Antibody mutations at the interface with a DUF3791 domain-containing protein

The starting design is an antibody Fv that sits against a largely helical patch of a DUF3791 domain-containing protein from an uncultured Duncaniella species. All structures and binding effects described here are computed, not measured.

Target: MKEEIDPHTGEKWIELSKEEIKMGFLALCVEALAEIEGCDYTDMFNRMEAADITEGYILKHYEPIHTQSWENVIKELKELLAKRESK

Starting design: VH: QVQLVQSGAEVRKPGASTKVSCKASGYTFTSHLMHWVRQAPGQGLEWMGIIDPYDGSTTYAQKLQGRVTMTRDTSTSTVYMELSSLRSEDTAVYYCARLVVGPIPGGDYKDYWGQGTLVTVSS VL: QSVLTQPSSVSGTPGQRVTISCSGSSSDIDHFFANWYQQLPGTAPKLLIYGNRYRPSGVPDRFSGSKSGTSASLAISGLQSEDEADYYCAAFEFSLERMVFGGGTKLTVL

The two are predicted to dock like this:
Amino acid sequence: MKEEIDPHTGEKWIELSKEEIKMGFLALCVEALAEIEGCDYTDMFNRMEAADITEGYILKHYEPIHTQSWENVIKELKELLAKRESK
Amino acid sequence: QVQLVQSGAEVRKPGASTKVSCKASGYTFTSHLMHWVRQAPGQGLEWMGIIDPYDGSTTYAQKLQGRVTMTRDTSTSTVYMELSSLRSEDTAVYYCARLVVGPIPGGDYKDYWGQGTLVTVSS
Amino acid sequence: QSVLTQPSSVSGTPGQRVTISCSGSSSDIDHFFANWYQQLPGTAPKLLIYGNRYRPSGVPDRFSGSKSGTSASLAISGLQSEDEADYYCAAFEFSLERMVFGGGTKLTVL
Repeated sequence: MKEEIDPHTGEKWIELSKEEIKMGFLALCVEALAEIEGCDYTDMFNRMEAADITEGYILKHYEPIHTQSWENVIKELKELLAKRESK
Repeated sequence: QVQLVQSGAEVRKPGASTKVSCKASGYTFTSHLMHWVRQAPGQGLEWMGIIDPYDGSTTYAQKLQGRVTMTRDTSTSTVYMELSSLRSEDTAVYYCARLVVGPIPGGDYKDYWGQGTLVTVSS
Repeated sequence: QSVLTQPSSVSGTPGQRVTISCSGSSSDIDHFFANWYQQLPGTAPKLLIYGNRYRPSGVPDRFSGSKSGTSASLAISGLQSEDEADYYCAAFEFSLERMVFGGGTKLTVL
């Protein structure tokens, strides 16, 4: 069973068991980019949110991304962040 | 308030199968993965696999592929682990557990373990 | 298969700081969050540290975790006799969606 978000109330998603894994993967990506960029986790998360990389890229494409090599995942995320912030 | 209650100890002969149950209560059963971990006497922890109670999908440890089957019954909030073609080295305490995979911002994660089920394989 | 390597045993005296290492040795585990578990004799394991460095509520702050590259470390400061236990690191491999435990470390308090 999946919890729906009511846009008027803002109730959060009920976490499905697979979503736990996806959120863990997202957290790992944010922490890695924060280390590379020399900023704290919250700053990196906010930058990636503003660039629509969290939901719009990492979570949306979890299935094809999570099986790639870590080097490739991080390379793509760095390039995407730089591209979307350069506007 | 989260509880994982497992079935009782078993004695089996080599070549037989064992099926251990784990009944969950105190949380939304289908919202959390369930892991199985075993520990042979005097040995370390060995991860066996996970089941997603939402859709029944599973991932098993490579070493156990082909011998382990995990299932669930959402109507009773129960997961099952069946291990076939038992050998003496399968003698262990078998745990079901709700484990933390990674940090989620703002969360205060805690793991939950069943009480363990001793399965003894002896001729 | 991925392997997490721990020393088989460590020891210390009350009040000391001890550390327990955990290193990944497989290319399949390129980057991971380390979890640490304490197991007292005759009991199920208990989570001490998740996500490399976070403590669940109820875990004393004398337990701390850190990670550098593929190597993780659990530190216990102000060592107490009740800390005598087995300690396991663990990681979740997101590429394979599998968990791996280290071999465990027996901590003896002298």

Numbering is sequential along each chain. Antibody residues are marked HC (heavy chain) or LC (light chain), and unmarked residues are the target's.

LC Phe94 lies against Ile21, Gly24, Phe25 and Leu28, flanked by LC Phe92 on Ile21 and LC Phe33 on Ala27, Leu28 and Glu31. Heavy-chain loops gather around Ser17 and reach Met23 and Tyr41. Salt bridges join LC Arg53 to Glu31 and LC Glu97 to Lys18. Each mutant is compared with the parent sequence, the best design up to that point.

What does HC L33T + HC I104R + LC F32Y + LC F94T do? It ranks far worse, and no reliable pose emerges. Threonine is much smaller than LC Phe94, and arginine puts a charge where HC Ile104 met the nonpolar Met23. Lost packing is plausible, but no single mutation can be blamed.

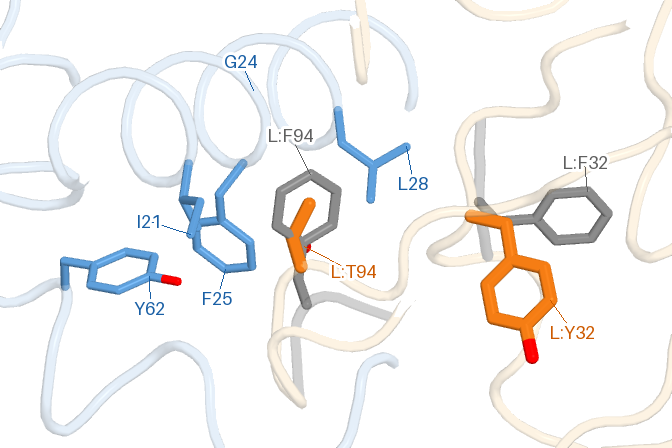
LC F94T and LC F32Y, overlaid on the parent's pose near Ile21, Gly24, Phe25 and Leu28, with old side chains gray, new ones orange and target residues blue. Throughout, dashed lines are the polar contacts of just the one model drawn; the description keeps to bonds found in a majority of the models.

How does LC F92W fare? It is predicted to bind far more weakly. LC Phe92 rests on Ile21, and with tryptophan the placement becomes uncertain. Since nothing else changes, the larger ring is responsible, perhaps because it lacks room.

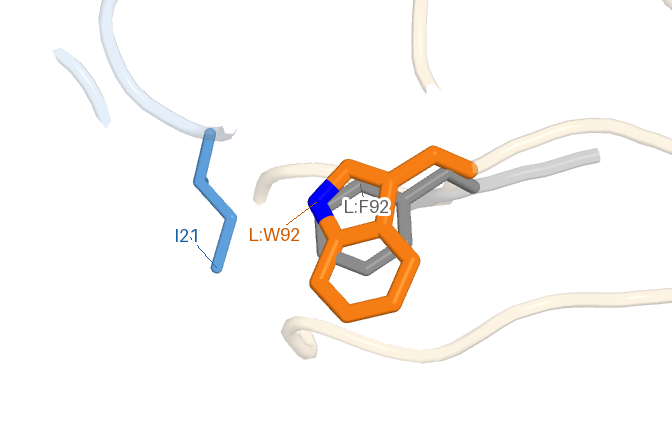
LC F92W beside target Ile21.

What follows from HC L33S + HC L99A + HC Y109W + LC R53Y? The mutant ranks worse and has no dependable pose. It shortens HC Leu33, which lay against Ser17 and Ile21, and removes the charge that paired LC Arg53 with Glu31. Either could matter; the other two positions had little or no steady contact.

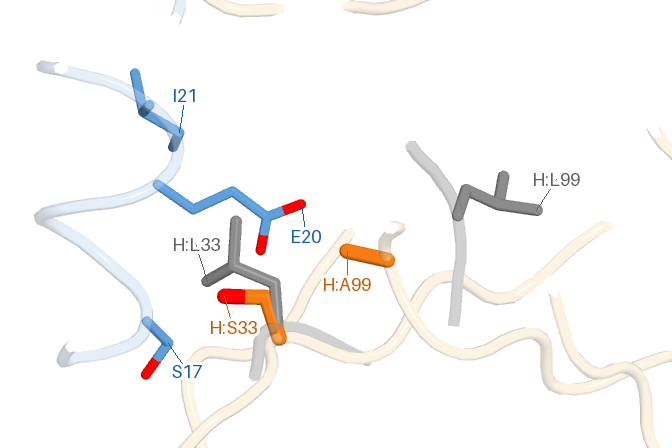
HC L33S and HC L99A, overlaid on the parent's pose near Ser17, Glu20 and Ile21.

And HC L33N + HC I104G + LC H31Y + LC E93D? The modelled interaction gets much weaker, leaving the arrangement unresolved. Glycine removes the HC Ile104 side chain from Met23 and may loosen the loop. The residues touching Ile21 and Trp70 from HC 33 and LC 31 change too, so the cause stays open.

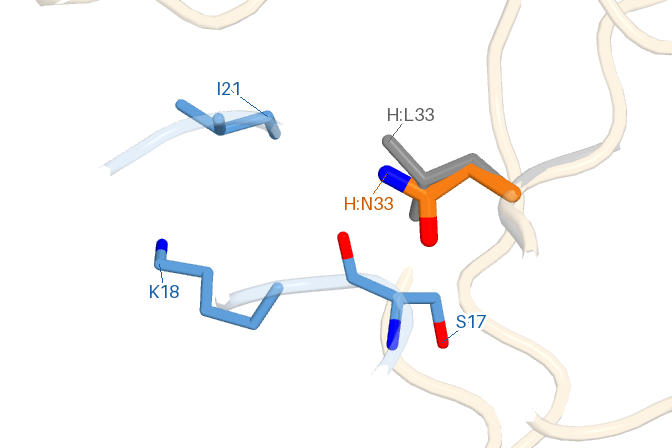
HC L33N, overlaid on the parent's pose near Ser17, Lys18 and Ile21.

What happens with HC D52S + HC P103L + LC F33R + LC S95Y? The set is predicted to be harmful, and no convincing complex forms. HC Asp52 had hydrogen-bonded to Ser17. Arginine at LC 33 might pair with Glu31, but it could suit the nonpolar Ala27 and Leu28 poorly.

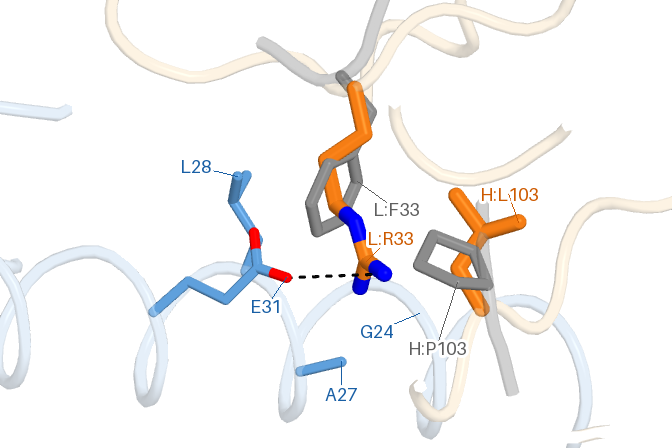
LC F33R and HC P103L near Gly24, Ala27, Leu28 and Glu31.

Where does LC R53T + LC F94M rank? Far below the parent sequence, with no trustworthy pose. Threonine cannot keep the salt bridge to Glu31. Methionine is hydrophobic, but may cover the surface around Gly24 less well than a flat ring. The two effects cannot be separated.

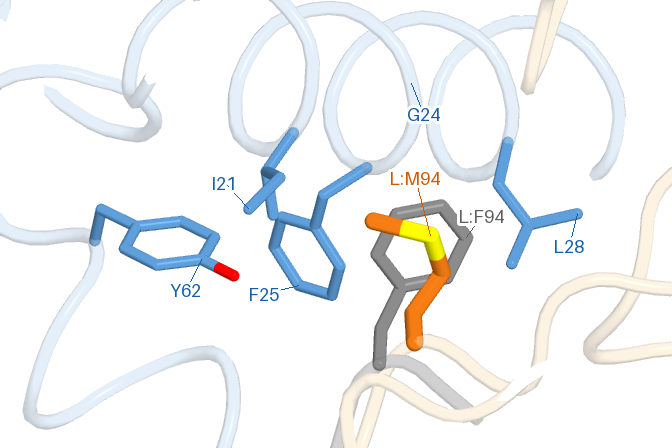
LC F94M near Ile21, Gly24, Phe25 and Leu28.

What comes of HC H32K + LC F94Y? The mutant is predicted to bind more tightly and becomes the parent sequence. HC His32 only grazed Ser17 and Glu20, whereas lysine forms salt bridges with Glu15 and Glu20 and a backbone hydrogen bond to Ser17. LC Tyr94 keeps the ring's packing and adds a hydrogen bond to the Phe25 backbone. Either mutation may contribute.

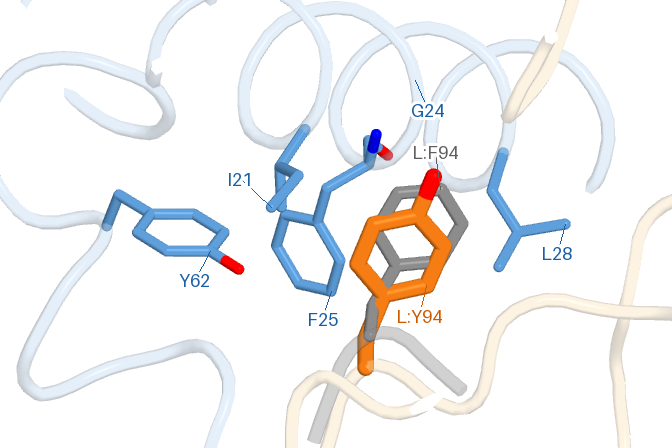
LC F94Y near Ile21, Gly24, Phe25 and Leu28.

How does HC T30A + HC L33T + HC G106E + LC N52K compare? It ranks much worse, and its position on the target is unclear. HC Thr30 and HC Leu33 both met Ser17, so their replacement may disturb that edge. The new charges fall at positions with little or no steady contact, and their effect is unknown.

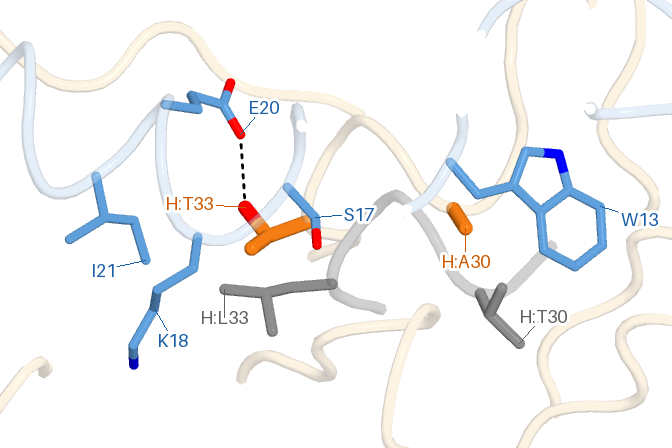
HC L33T and HC T30A near Trp13, Ser17, Glu20 and Ile21.

What is the effect of HC G106N + LC Y94V? Predicted binding weakens sharply, with no settled pose. Valine is probably too short to span Ile21 to Leu28 as the ring did. HC Gly106 had no lasting contact, though replacing it could alter the loop's shape.

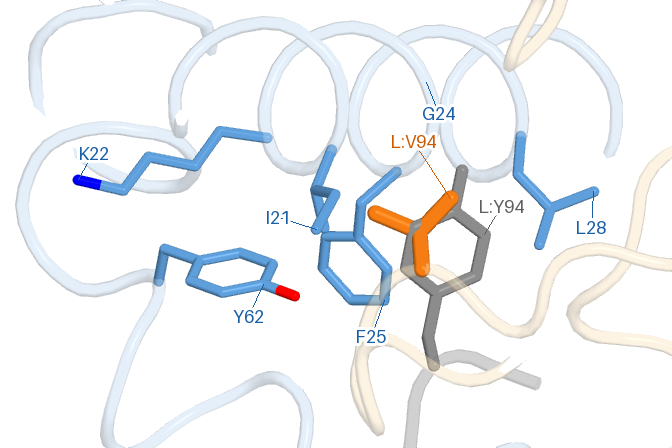
LC Y94V, overlaid on the parent's pose near Ile21, Gly24, Phe25 and Leu28.

What does LC F33L do? The modelled interaction gets stronger, and the mutation is carried forward. Leucine touches Ala27, Leu28 and Glu31 just as phenylalanine did, but the antibody shifts. HC Val101 meets Glu20, the LC Gly69 backbone hydrogen-bonds to Glu35, and LC Tyr94 now bonds to the Gly24 backbone, while HC Lys32 loses its bond to Ser17. The smaller side chain seems to let the whole interface settle better.

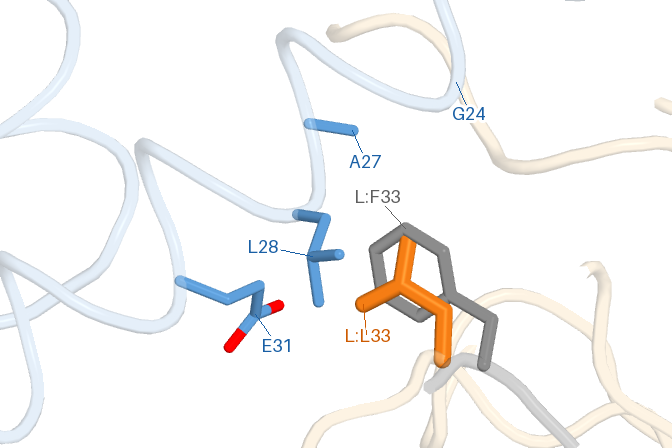
LC F33L near Gly24, Ala27, Leu28 and Glu31.

How does LC H31Y + LC Y94F turn out? It is predicted to be harmless, ranking about level, so the parent sequence stays. LC His31 lay on Leu28 and Trp70; tyrosine also reaches Glu31 and Ala32 and hydrogen-bonds to Glu35. LC Phe94 keeps its packing but gives up the bond to Gly24, and HC Val101 leaves Glu20. Gains and losses may cancel.

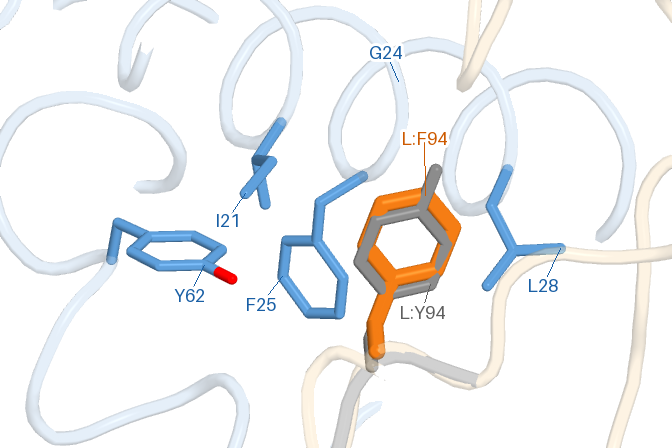
LC Y94F near Ile21, Gly24, Phe25 and Leu28.

What about HC K32Q + LC E97D? This pair ranks far worse. LC Glu97 hydrogen-bonded to Tyr62 and lay against it and His66, whereas the shorter aspartate only bonds to His66. The pose moves, and LC Tyr94 loses its backbone bond to His66, although HC Val101 gains one to Glu20. HC 32 makes only glancing contact before and after, which points toward the lost reach at LC 97, though the lysine's charge may also count.

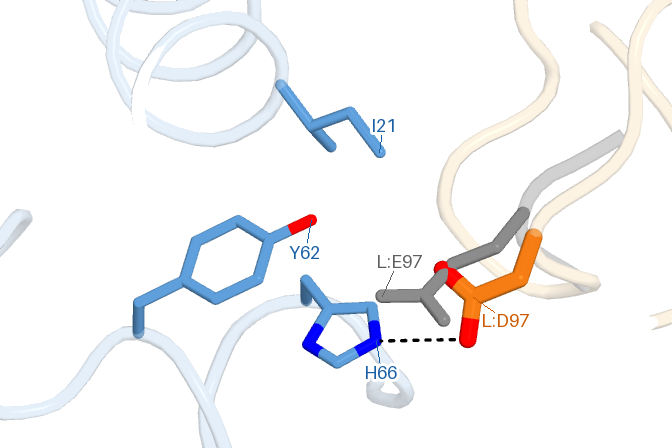
LC E97D near Ile21, Tyr62 and His66.

What results from HC L33N + HC Y54V + LC H31Y + LC Y94F? It is predicted to bind more tightly and becomes the parent sequence. HC Asn33 trades leucine's packing for hydrogen bonds to Glu20 and the Ser17 backbone, while HC Val54 only brushes Leu16 and Ser17. HC Thr30 and HC Pro53 gain contact with Ser17, and HC Asp52 forms a salt bridge with Lys18.

The light-chain pair behaves locally as before. Since it was neutral alone, the gain probably depends on the heavy-chain mutations. HC L33N and LC H31Y also appeared in an earlier, much poorer mutant, showing how a set can conceal workable mutations.

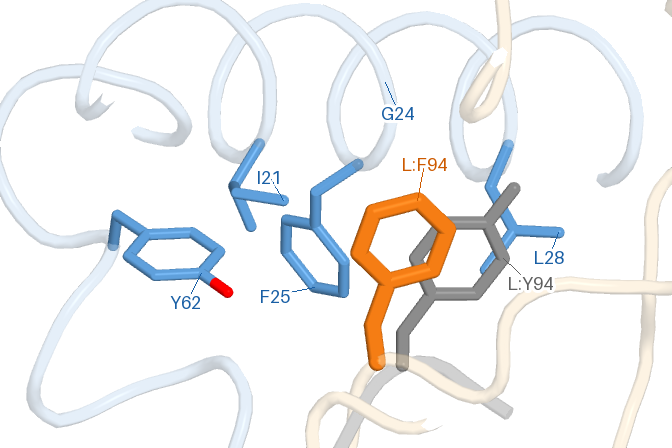
LC Y94F near Ile21, Gly24, Phe25 and Leu28.

How does HC T28Y + HC V101Q + HC I104V + LC D30V fare? The modelled interaction gets weaker. HC Tyr28 keeps contact with Trp13 and reaches Glu4, but loses threonine's backbone bond to Asp6. The other mutations give up packing on Ile21, Met23 and Trp70, respectively, and the salt bridge from HC Arg98 to Glu11 disappears. New contact between HC Val54 and Ile14 apparently does not compensate.

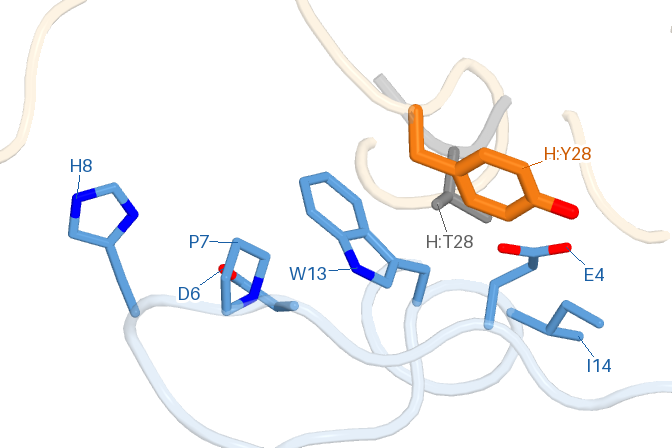
HC T28Y near Glu4, Asp6 and Trp13.

And HC P105S + LC F92D? The pair is predicted to be very harmful and yields no reliable pose. Serine replaces the rigid proline that rested on Tyr41, and aspartate puts a charge where LC Phe92 met Ile21. Both plausibly cost nonpolar contact.

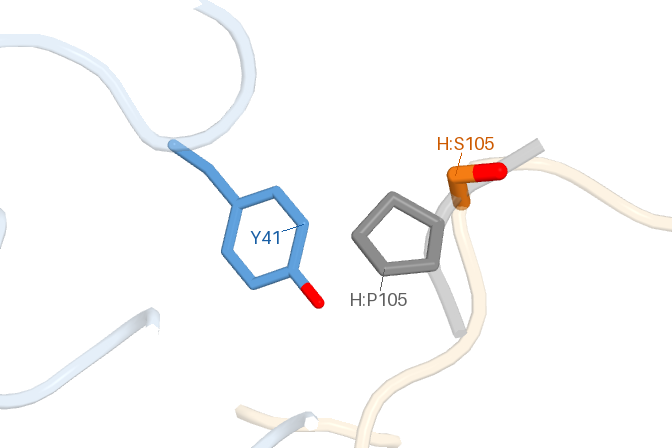
HC P105S, overlaid on the parent's pose beside Tyr41.

The best design overall carries HC H32K + HC L33N + HC Y54V + LC H31Y + LC F33L, with LC 94 back at phenylalanine. It ranks far above the start, and its interface is predicted with confidence.

Final design: VH: QVQLVQSGAEVRKPGASTKVSCKASGYTFTSKNMHWVRQAPGQGLEWMGIIDPVDGSTTYAQKLQGRVTMTRDTSTSTVYMELSSLRSEDTAVYYCARLVVGPIPGGDYKDYWGQGTLVTVSS VL: QSVLTQPSSVSGTPGQRVTISCSGSSSDIDYFLANWYQQLPGTAPKLLIYGNRYRPSGVPDRFSGSKSGTSASLAISGLQSEDEADYYCAAFEFSLERMVFGGGTKLTVL

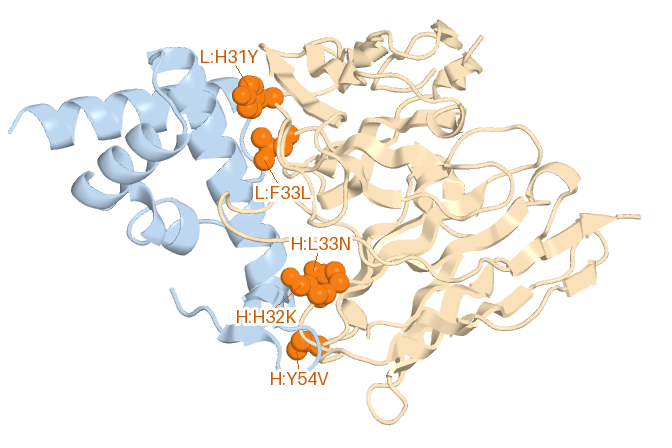
The whole final complex, with the target pale blue, the antibody pale orange and side chains that differ from the start as orange spheres.

The predictions favor closely fitted hydrophobic groups along the target helix: phenylalanine or tyrosine at LC 94 over Ile21, Gly24, Phe25 and Leu28, phenylalanine at LC 92, and leucine rather than phenylalanine at LC 33. The best design also keeps HC Val101 on Ile21, HC Ile104 on Met23 and HC Pro105 on Tyr41, with LC Tyr31 on Trp70.

Around this core, they favor matched polar partners: HC Asn33 for Ser17 and Glu20, HC Asp52 and HC Asp55 for Lys18, HC Arg98 for Glu11, LC Arg53 for Glu31, and the full-length LC Glu97 for Tyr62. They clearly disfavor tryptophan at LC 92. Mutants that remove the LC 94 ring, shorten LC Glu97 or put charges on nonpolar contacts also rank worse, though that evidence comes only from combined mutations.